# Fitting a nanobody to the YdaS antitoxin

How can one binder cover an oily patch of helix while also satisfying the charges around it? That is the problem posed by YdaS, the antitoxin of the YdaST toxin-antitoxin system of Enterobacteriaceae, where leucines and alanines lie among aspartates and lysines. Every structure and binding effect described here is predicted by computation, and none is measured.

Target sequence: MTLEDDKKAALKLAGHALYGERWQTELGRELGLSDGRRIRQWLSGDRNIPEGVMKDISRLLAEKKLEIERVIAGFPQIPD

Starting nanobody: QVQLVESGGGLVQAGGSLRLSCAASGSISSINVMGWYRQAPGKQRELVATILRSGDPVYADSVKGRFTISRDNAKNTVYLQMNSLKPEDTAVYYCRHITLEDYRLRFYWGQGTQVTVSS

Predicted starting complex, target first:
């Protein structure tokens, strides 16, 4: 069983990396949540983070990587 | 790969202070969380504190007001200042490092350092 505190830390780290300061709202929307309340419950420990959510975050990170790679591949050279 | 080395543990009288350090080396991502867990004899390993690269520390209720987590990003080192120590704080303290490497989450433990608080 993954330590629940590791999940909370990973959730914050991944959320910030994906969405920046408003990551709770943006991740909530991506996960199909109506607002940020469930994410706050996960962070406070009022509810355990489902393993399915951790898998979704891994998928979102992988998708973000591909998106960034496509941007890098098309990025113009900046003349002096 | 990241290697974690803890230091600063030892024996101290109740009411005393210790400062733990954990230096991270290797291929260290700038996107990381550093922290401390502890495990007392016969108990489960429990969170003590975590801190993001930008700050924003989180503490277990049992240590709030007594322990302070901090980090030196240039040295990739996390610290735990432990004040007003109690016998209940006696445990092996483990450095914990969670990184985002190539968009994958990676998890690392240190070897642990013993803290013993005598009454």
């Amino acid at each position: 069983m993954t330590l629940e505190d590791d999940k909370k830390a990973a959730l914050k780290l991944a959320g910030h990396a994906l969405y920046g300061e408003r990551w709770q709202t943006e991740l909530g929307r991506e996960l199909g949540l109506s607002d940020g309340r469930r994410i706050r419950q996960w962070l406070s420990g009022d509810r355990n983070i489902p393993e399915g959510v951790m898998k979704d975050i891994s998928r979102l990170l992988a998708e973000k990587k591909l998106e960034i790679e496509r941007v890098i591949a098309g990025f113009p050279q900046i003349p002096d | 790969q990241v290697q974690l080395v803890e230091s600063g543990g030892g024996l101290v009288q109740a009411g005393g202070s210790l400062r733990l350090s954990c230096a991270a080396s290797g291929s260290i991502s700038s996107i990381n969380v550093m922290g401390w867990y502890r495990q007392a004899p016969g108990k489960q390993r429990e969170l003590v504190a975590t801190i993001l690269r930008s700050g924003d520390p989180v503490y277990a209720d049992s240590v709030k007001g007594r322990f302070t987590i901090s980090r030196d990003n240039a040295k990739n080192t996390v610290y735990l200042q432990m004040n007003s120590l109690k016998p209940e704080d006696t445990a092996v303290y483990y450095c914990r490092h969670i990184t985002l490497e190539d968009y994958r989450l990676r998890f690392y433990w240190g070897q642990g350092t013993q803290v013993t608080v005598s009454s």

Residues are numbered sequentially along each chain, without an antibody numbering scheme. Mutations are always in the binder, and each variant is built on and compared with the current lead, initially the starting nanobody.

## CDR1 and CDR3 against the target's helices

Problem: In CDR1, Ile31 and Val33 rest on target Leu13, which Thr99 of CDR3 only grazes. What does Ile31Val/Val33Met/Thr99Val do?

Solution: It ranks far worse, and no reliable binding pose emerges. Long methionine may crowd Leu13, but the mutations cannot be judged separately.

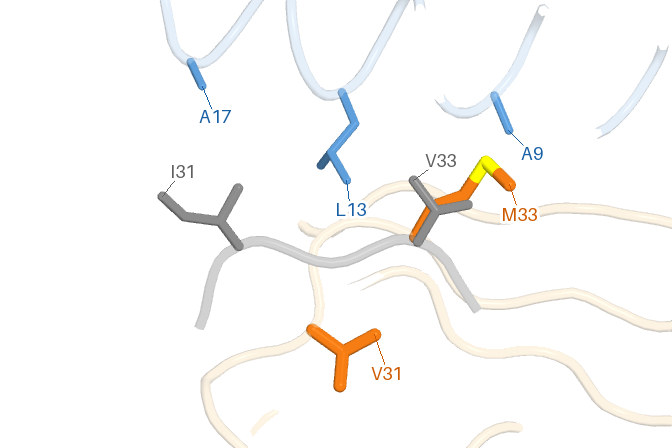
Val33Met and Ile31Val near target Ala9, Leu13 and Ala17, overlaid on the earlier pose, with old side chains gray, new ones orange and target residues blue. Each close-up shows one of several predicted models, with close polar atoms joined by dashes; a bond that most other predictions lack is treated as absent in the text.

Problem: Phe107 in CDR3 lies against target Asp6 and Ala10. How does Phe107His fare?

Solution: This mutation alone is predicted to destabilize the complex greatly, leaving its arrangement uncertain. A smaller, more polar ring probably covers this surface poorly.

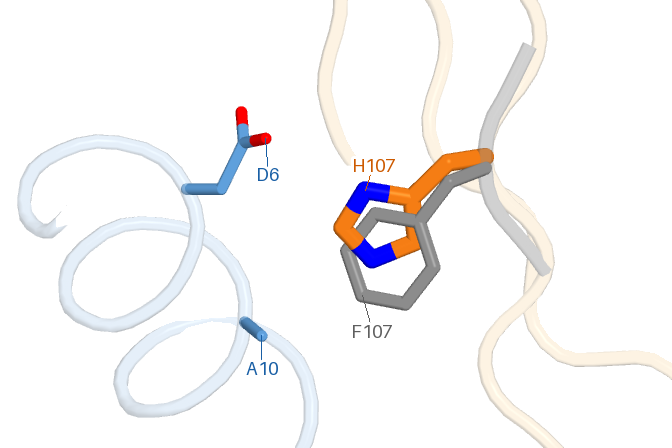
Phe107His by target Asp6 and Ala10, overlaid on the earlier pose.

Problem: Ile31 touches target Leu13, while Tyr103 in CDR3 leans on target Leu61, Lys64 and Lys65. What follows from Ile31Leu/Tyr103Phe?

Solution: The variant ranks better and becomes the current lead. Phe103 keeps tyrosine's contacts and adds target Ile68, whereas Leu31 merely brushes target Leu13 and Ala17. A ring without a hydroxyl may suit leucine, isoleucine and the lysines' carbon stems, though either mutation could be responsible.

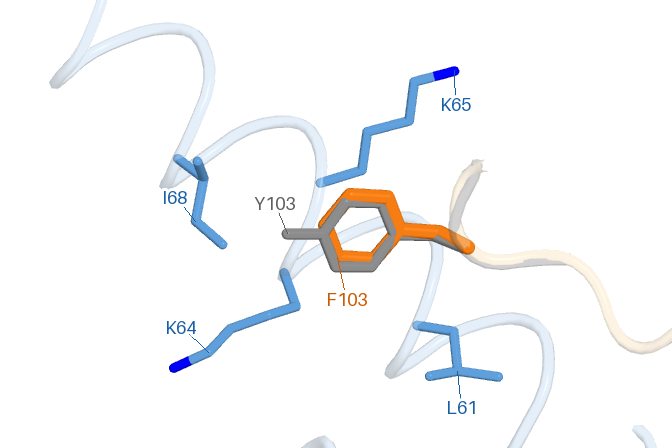
Tyr103Phe with target Leu61, Lys64, Lys65 and Ile68.

Problem: Arg96 in CDR3 forms a salt bridge with target Asp6, Phe103 covers the target's Leu61 to Ile68 patch, and Phe107 meets target Asp6 and Ala10. Where does Arg96Trp/Phe103Leu/Phe107Leu rank?

Solution: Far worse, with no dependable pose. A charge pair and both rings disappear together, and any of these losses could matter.

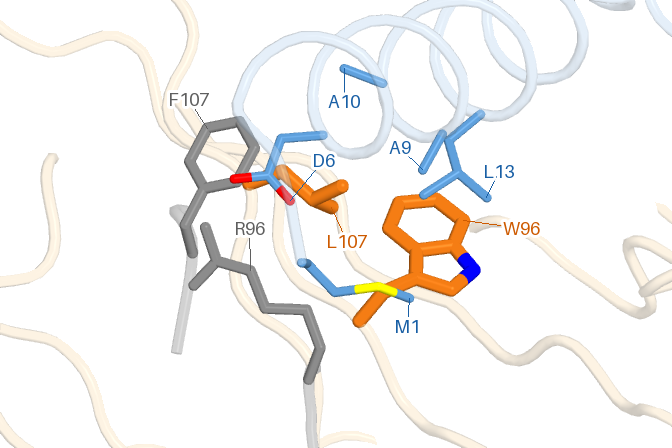
Phe107Leu and Arg96Trp near target Met1, Asp6 and Ala10.

Problem: Thr99 hardly reaches target Leu13, and Phe103 sits on target Leu61, Lys64, Lys65 and Ile68. What comes of Thr99Trp/Phe103Leu?

Solution: Severe destabilization is predicted, and the binder's placement becomes unclear. Tryptophan may be too bulky, or leucine too small to replace the ring.

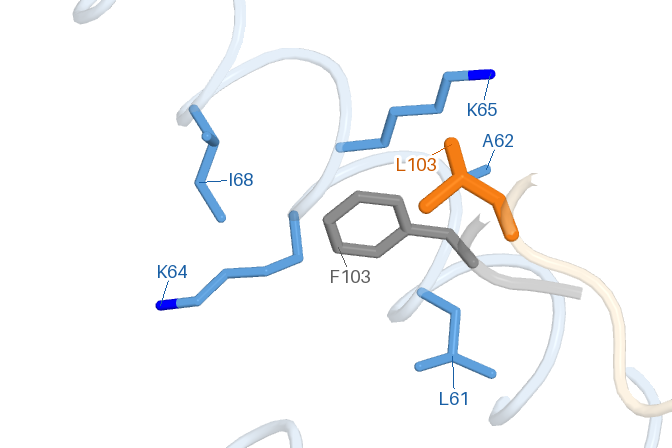
Phe103Leu by target Leu61, Lys64, Lys65 and Ile68, overlaid on the earlier pose.

Problem: Leu100 in CDR3 contacts target Leu61, and Phe107 contacts target Asp6 and Ala10. What is the effect of Leu100Thr/Phe107Met?

Solution: The variant ranks much worse and finds no convincing pose. Threonine offers less nonpolar surface and methionine lacks a flat face, so packing may suffer at either site.

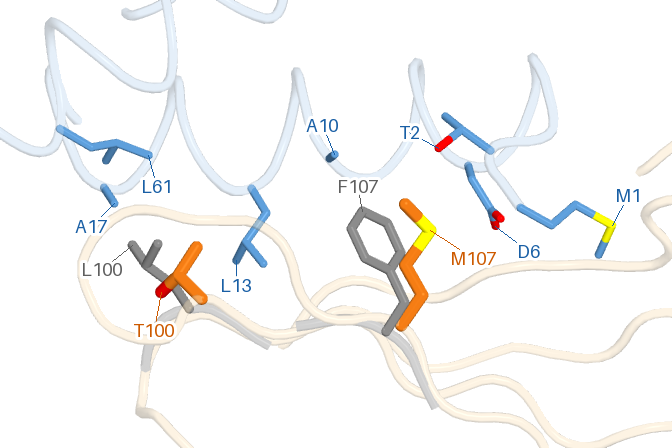
Phe107Met and Leu100Thr near target Asp6, Ala10 and Leu61, overlaid on the earlier pose.

Problem: Asp102 in CDR3 pairs with target Lys65, while Phe107 covers target Asp6 and Ala10. How does Asp102Asn/Phe107Val compare?

Solution: It is predicted to destabilize the complex sharply, with no trustworthy structure. Neutral asparagine cannot form a salt bridge, but shrinking residue 107 might be enough by itself.

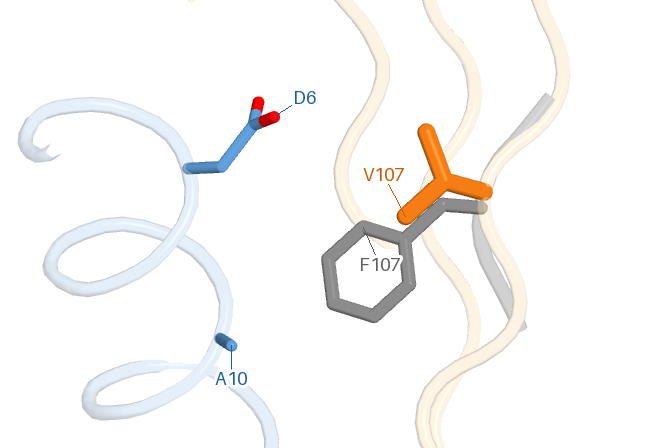
Phe107Val by target Asp6 and Ala10, overlaid on the earlier pose.

## CDR2 and the middle of CDR3

Problem: In CDR2, Leu52 lies along target Lys12 and Asp56 pairs with its charge, while Leu105 of CDR3 touches target Ala10. What happens with Leu52Gln/Asp56Trp/Leu105Ala?

Solution: The ranking is far worse, and the pose is unresolved. Lys12 loses both its nonpolar neighbor and its countercharge, a plausible cause, although Ala105 also offers less packing.

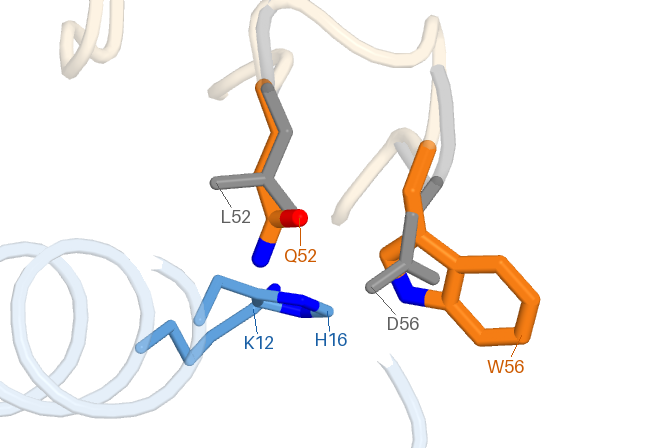
Leu52Gln and Asp56Trp near target Lys12 and His16, overlaid on the earlier pose.

Problem: Asp56 bridges to target Lys12, Ile98 of CDR3 rests on target Asp6, and Phe103 lies on the target's Leu61 to Ile68 patch. What does Asp56Glu/Ile98Val/Phe103Leu bring?

Solution: It brings a large predicted destabilization and no credible pose. Every variant containing Phe103Leu has fared this way, which casts suspicion on that mutation without isolating it.

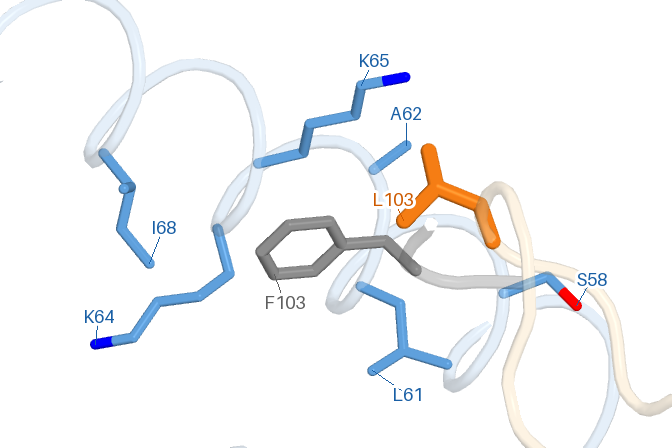
Phe103Leu among target Leu61, Lys64, Lys65 and Ile68, overlaid on the earlier pose.

Problem: Leu100 touches target Leu61. What changes with its isomer, in Leu100Ile?

Solution: The mutation is predicted to stabilize the complex and enters the current lead. Ile100 reaches target Leu13 and Ala14 as well as Leu61. Binder Leu31 also settles on target Ala17, and binder Ile98 on target Ala10. Branching nearer the backbone apparently fits the space between the helices better.

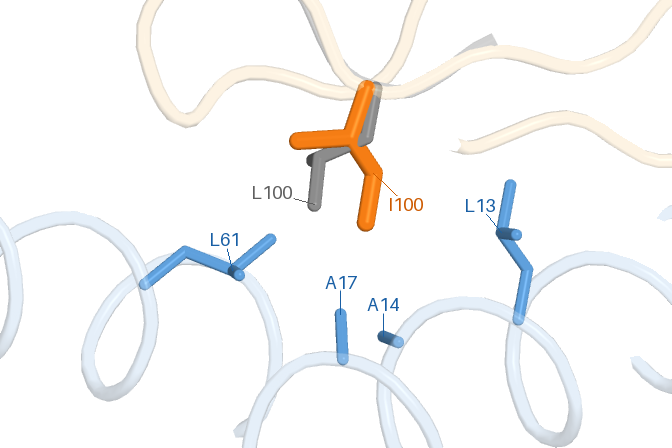
Leu100Ile with target Leu13, Ala14, Ala17 and Leu61.

Problem: Asp56 pairs with target Lys12, Val58 of CDR2 just skims that lysine, and Leu105 touches target Ala10. How does Asp56Glu/Val58Asp/Leu105Phe rank?

Solution: It ranks better, and all its mutations are carried forward. Glu56 keeps the salt bridge, Asp58 pairs with target Lys8 and Lys12, and Phe105 spreads over target Ala10, Ala14, Ile57 and Leu61. Binder Tyr37 gains a hydrogen bond to the backbone of target Asp6, while binder Ile98 leaves Ala10. Charge matching and fuller packing may both contribute.

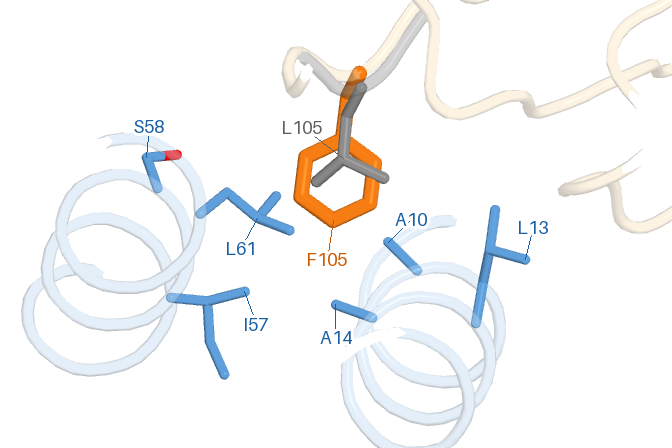
Leu105Phe with target Ala10, Ala14, Ile57 and Leu61.

## Around the target's aspartates and lysines

Problem: Phe107 now rests on target Thr2 and Asp6. What does Phe107Glu do there?

Solution: It is predicted to destabilize the complex severely, leaving no well-defined pose. Repulsion from Asp6 is likely, but histidine's similar result suggests that losing the phenyl ring is costly in itself.

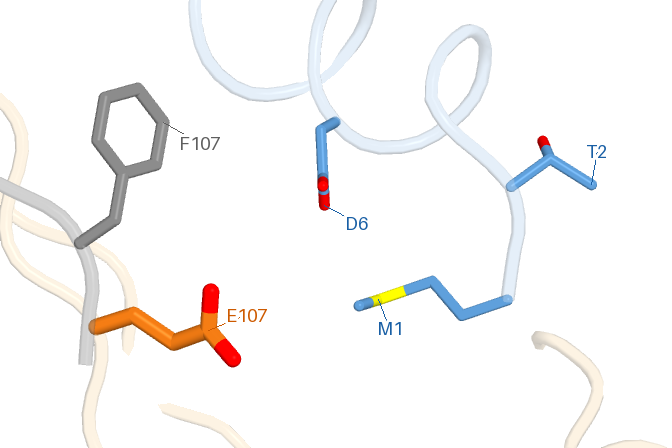
Phe107Glu near target Met1, Thr2 and Asp6.

Problem: Leu52 lies against target Lys12. How does Leu52Asn turn out?

Solution: The variant ranks worse. Asn52 makes no lasting contact with the target, and binder Val33, Asp58 and Phe107 lose their contacts with target Leu13, Lys8 and Asp6, respectively. Leucine's packing on the lysine's carbon stem probably steadies the wider interface.

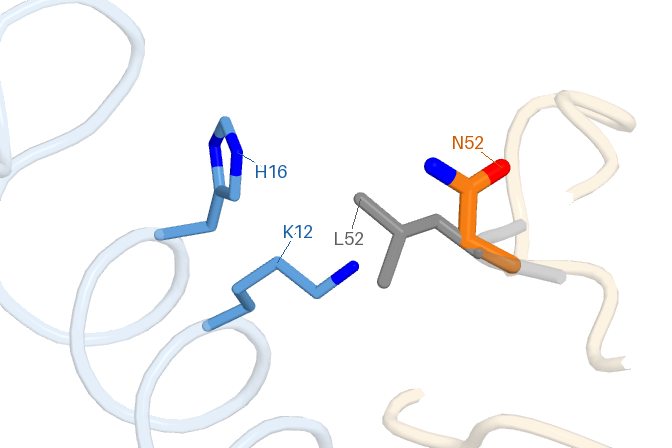
Leu52Asn near target Lys12 and His16.

Problem: Asp58 pairs with target Lys8 and Lys12, while Arg96 pairs with target Asp6 and hydrogen-bonds to the backbone of target Met1. What results from Asp58Tyr/Arg96Trp?

Solution: It ranks far worse and cannot be placed with confidence. Neutral rings cannot replace salt bridges, though their bulk may also be at fault.

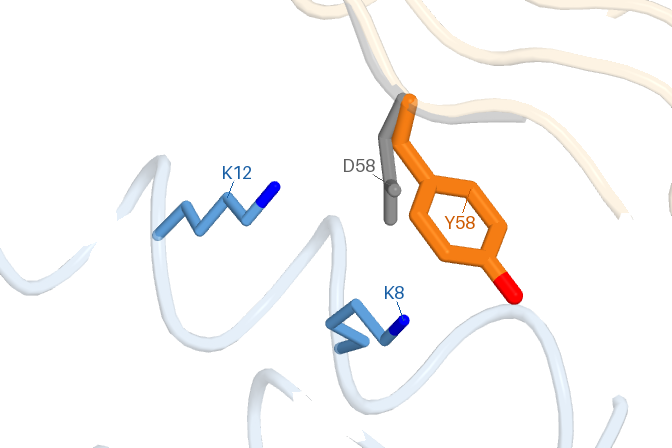
Asp58Tyr by target Lys8 and Lys12, overlaid on the earlier pose.

Problem: Glu56 bridges to target Lys12, Phe103 covers the target's Leu61 to Ile68 patch, and Phe107 meets target Thr2 and Asp6. What about Glu56Tyr/Phe103Val/Phe107Ile?

Solution: Major destabilization is predicted, with the pose left in doubt. The lost charge and the smaller CDR3 side chains are all possible causes.

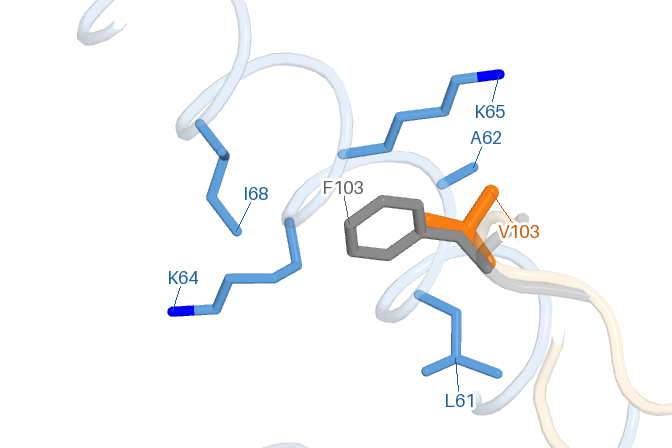
Phe103Val by target Leu61, Lys64, Lys65 and Ile68, overlaid on the earlier pose.

Problem: Leu31 rests on target Ala17, and Asp58 pairs with target Lys8 and Lys12. How does Leu31Ser/Asp58Lys compare?

Solution: It ranks much worse, without a reliable pose. Lys58 would face like charges, and serine would offer Ala17 little packing, but their shares are unknown.

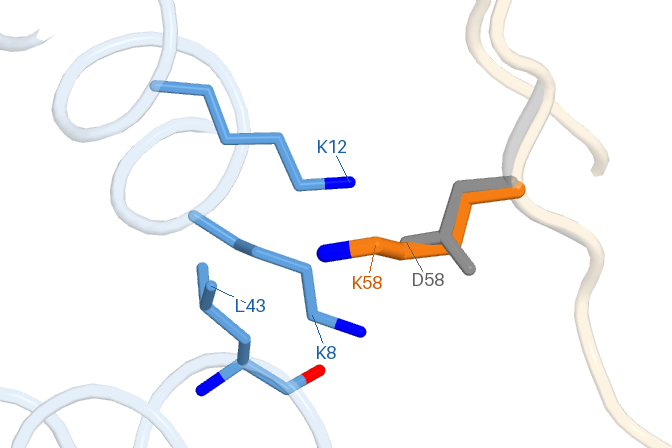
Asp58Lys near target Lys8, Lys12 and Leu43, overlaid on the earlier pose.

## What the target wants

The best design carries Ile31Leu/Asp56Glu/Val58Asp/Leu100Ile/Tyr103Phe/Leu105Phe. It ranks far better than the start, and its interface is predicted with confidence.

Final nanobody: QVQLVESGGGLVQAGGSLRLSCAASGSISSLNVMGWYRQAPGKQRELVATILRSGEPDYADSVKGRFTISRDNAKNTVYLQMNSLKPEDTAVYYCRHITIEDFRFRFYWGQGTQVTVSS

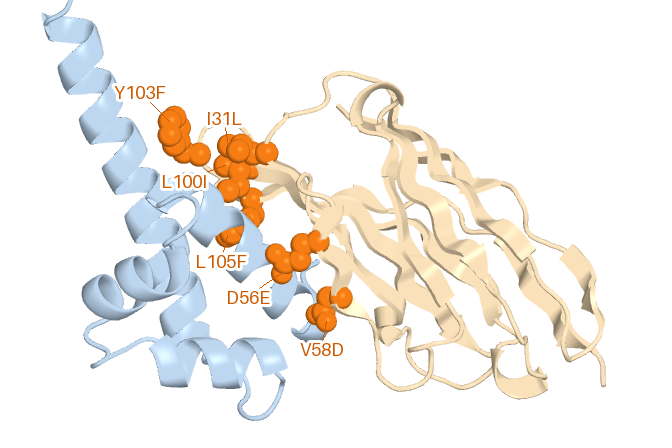
The final complex, with the target pale blue, the binder pale orange and side chains that differ from the start as orange spheres.

The predictions favor a well-fitted nonpolar center. Binder Ile100 and Phe105 cover target Ala10, Leu13, Ala14, Ile57 and Leu61, with binder Phe103 extending toward Ile68, and Leu31 and Val33 resting on Ala17 and Leu13. Binder Phe107 lies on target Thr2 and Asp6, and Leu52 along target Lys12. The framework's Tyr37, Leu47 and Trp109, never mutated, meet target Leu3, Asp5 and Asp6.

Around this center, they favor opposite charges: binder acids at 56 and 58 for target Lys12 and Lys8, Asp102 for target Lys65, and Arg96 for target Asp6.

They disfavor polar replacements for Phe107 and Leu52, the clearest warnings because single mutations support them. Aliphatic residues at 103 or 107, and removing or reversing the paired charges, also look best avoided, although that evidence comes only from combined mutations.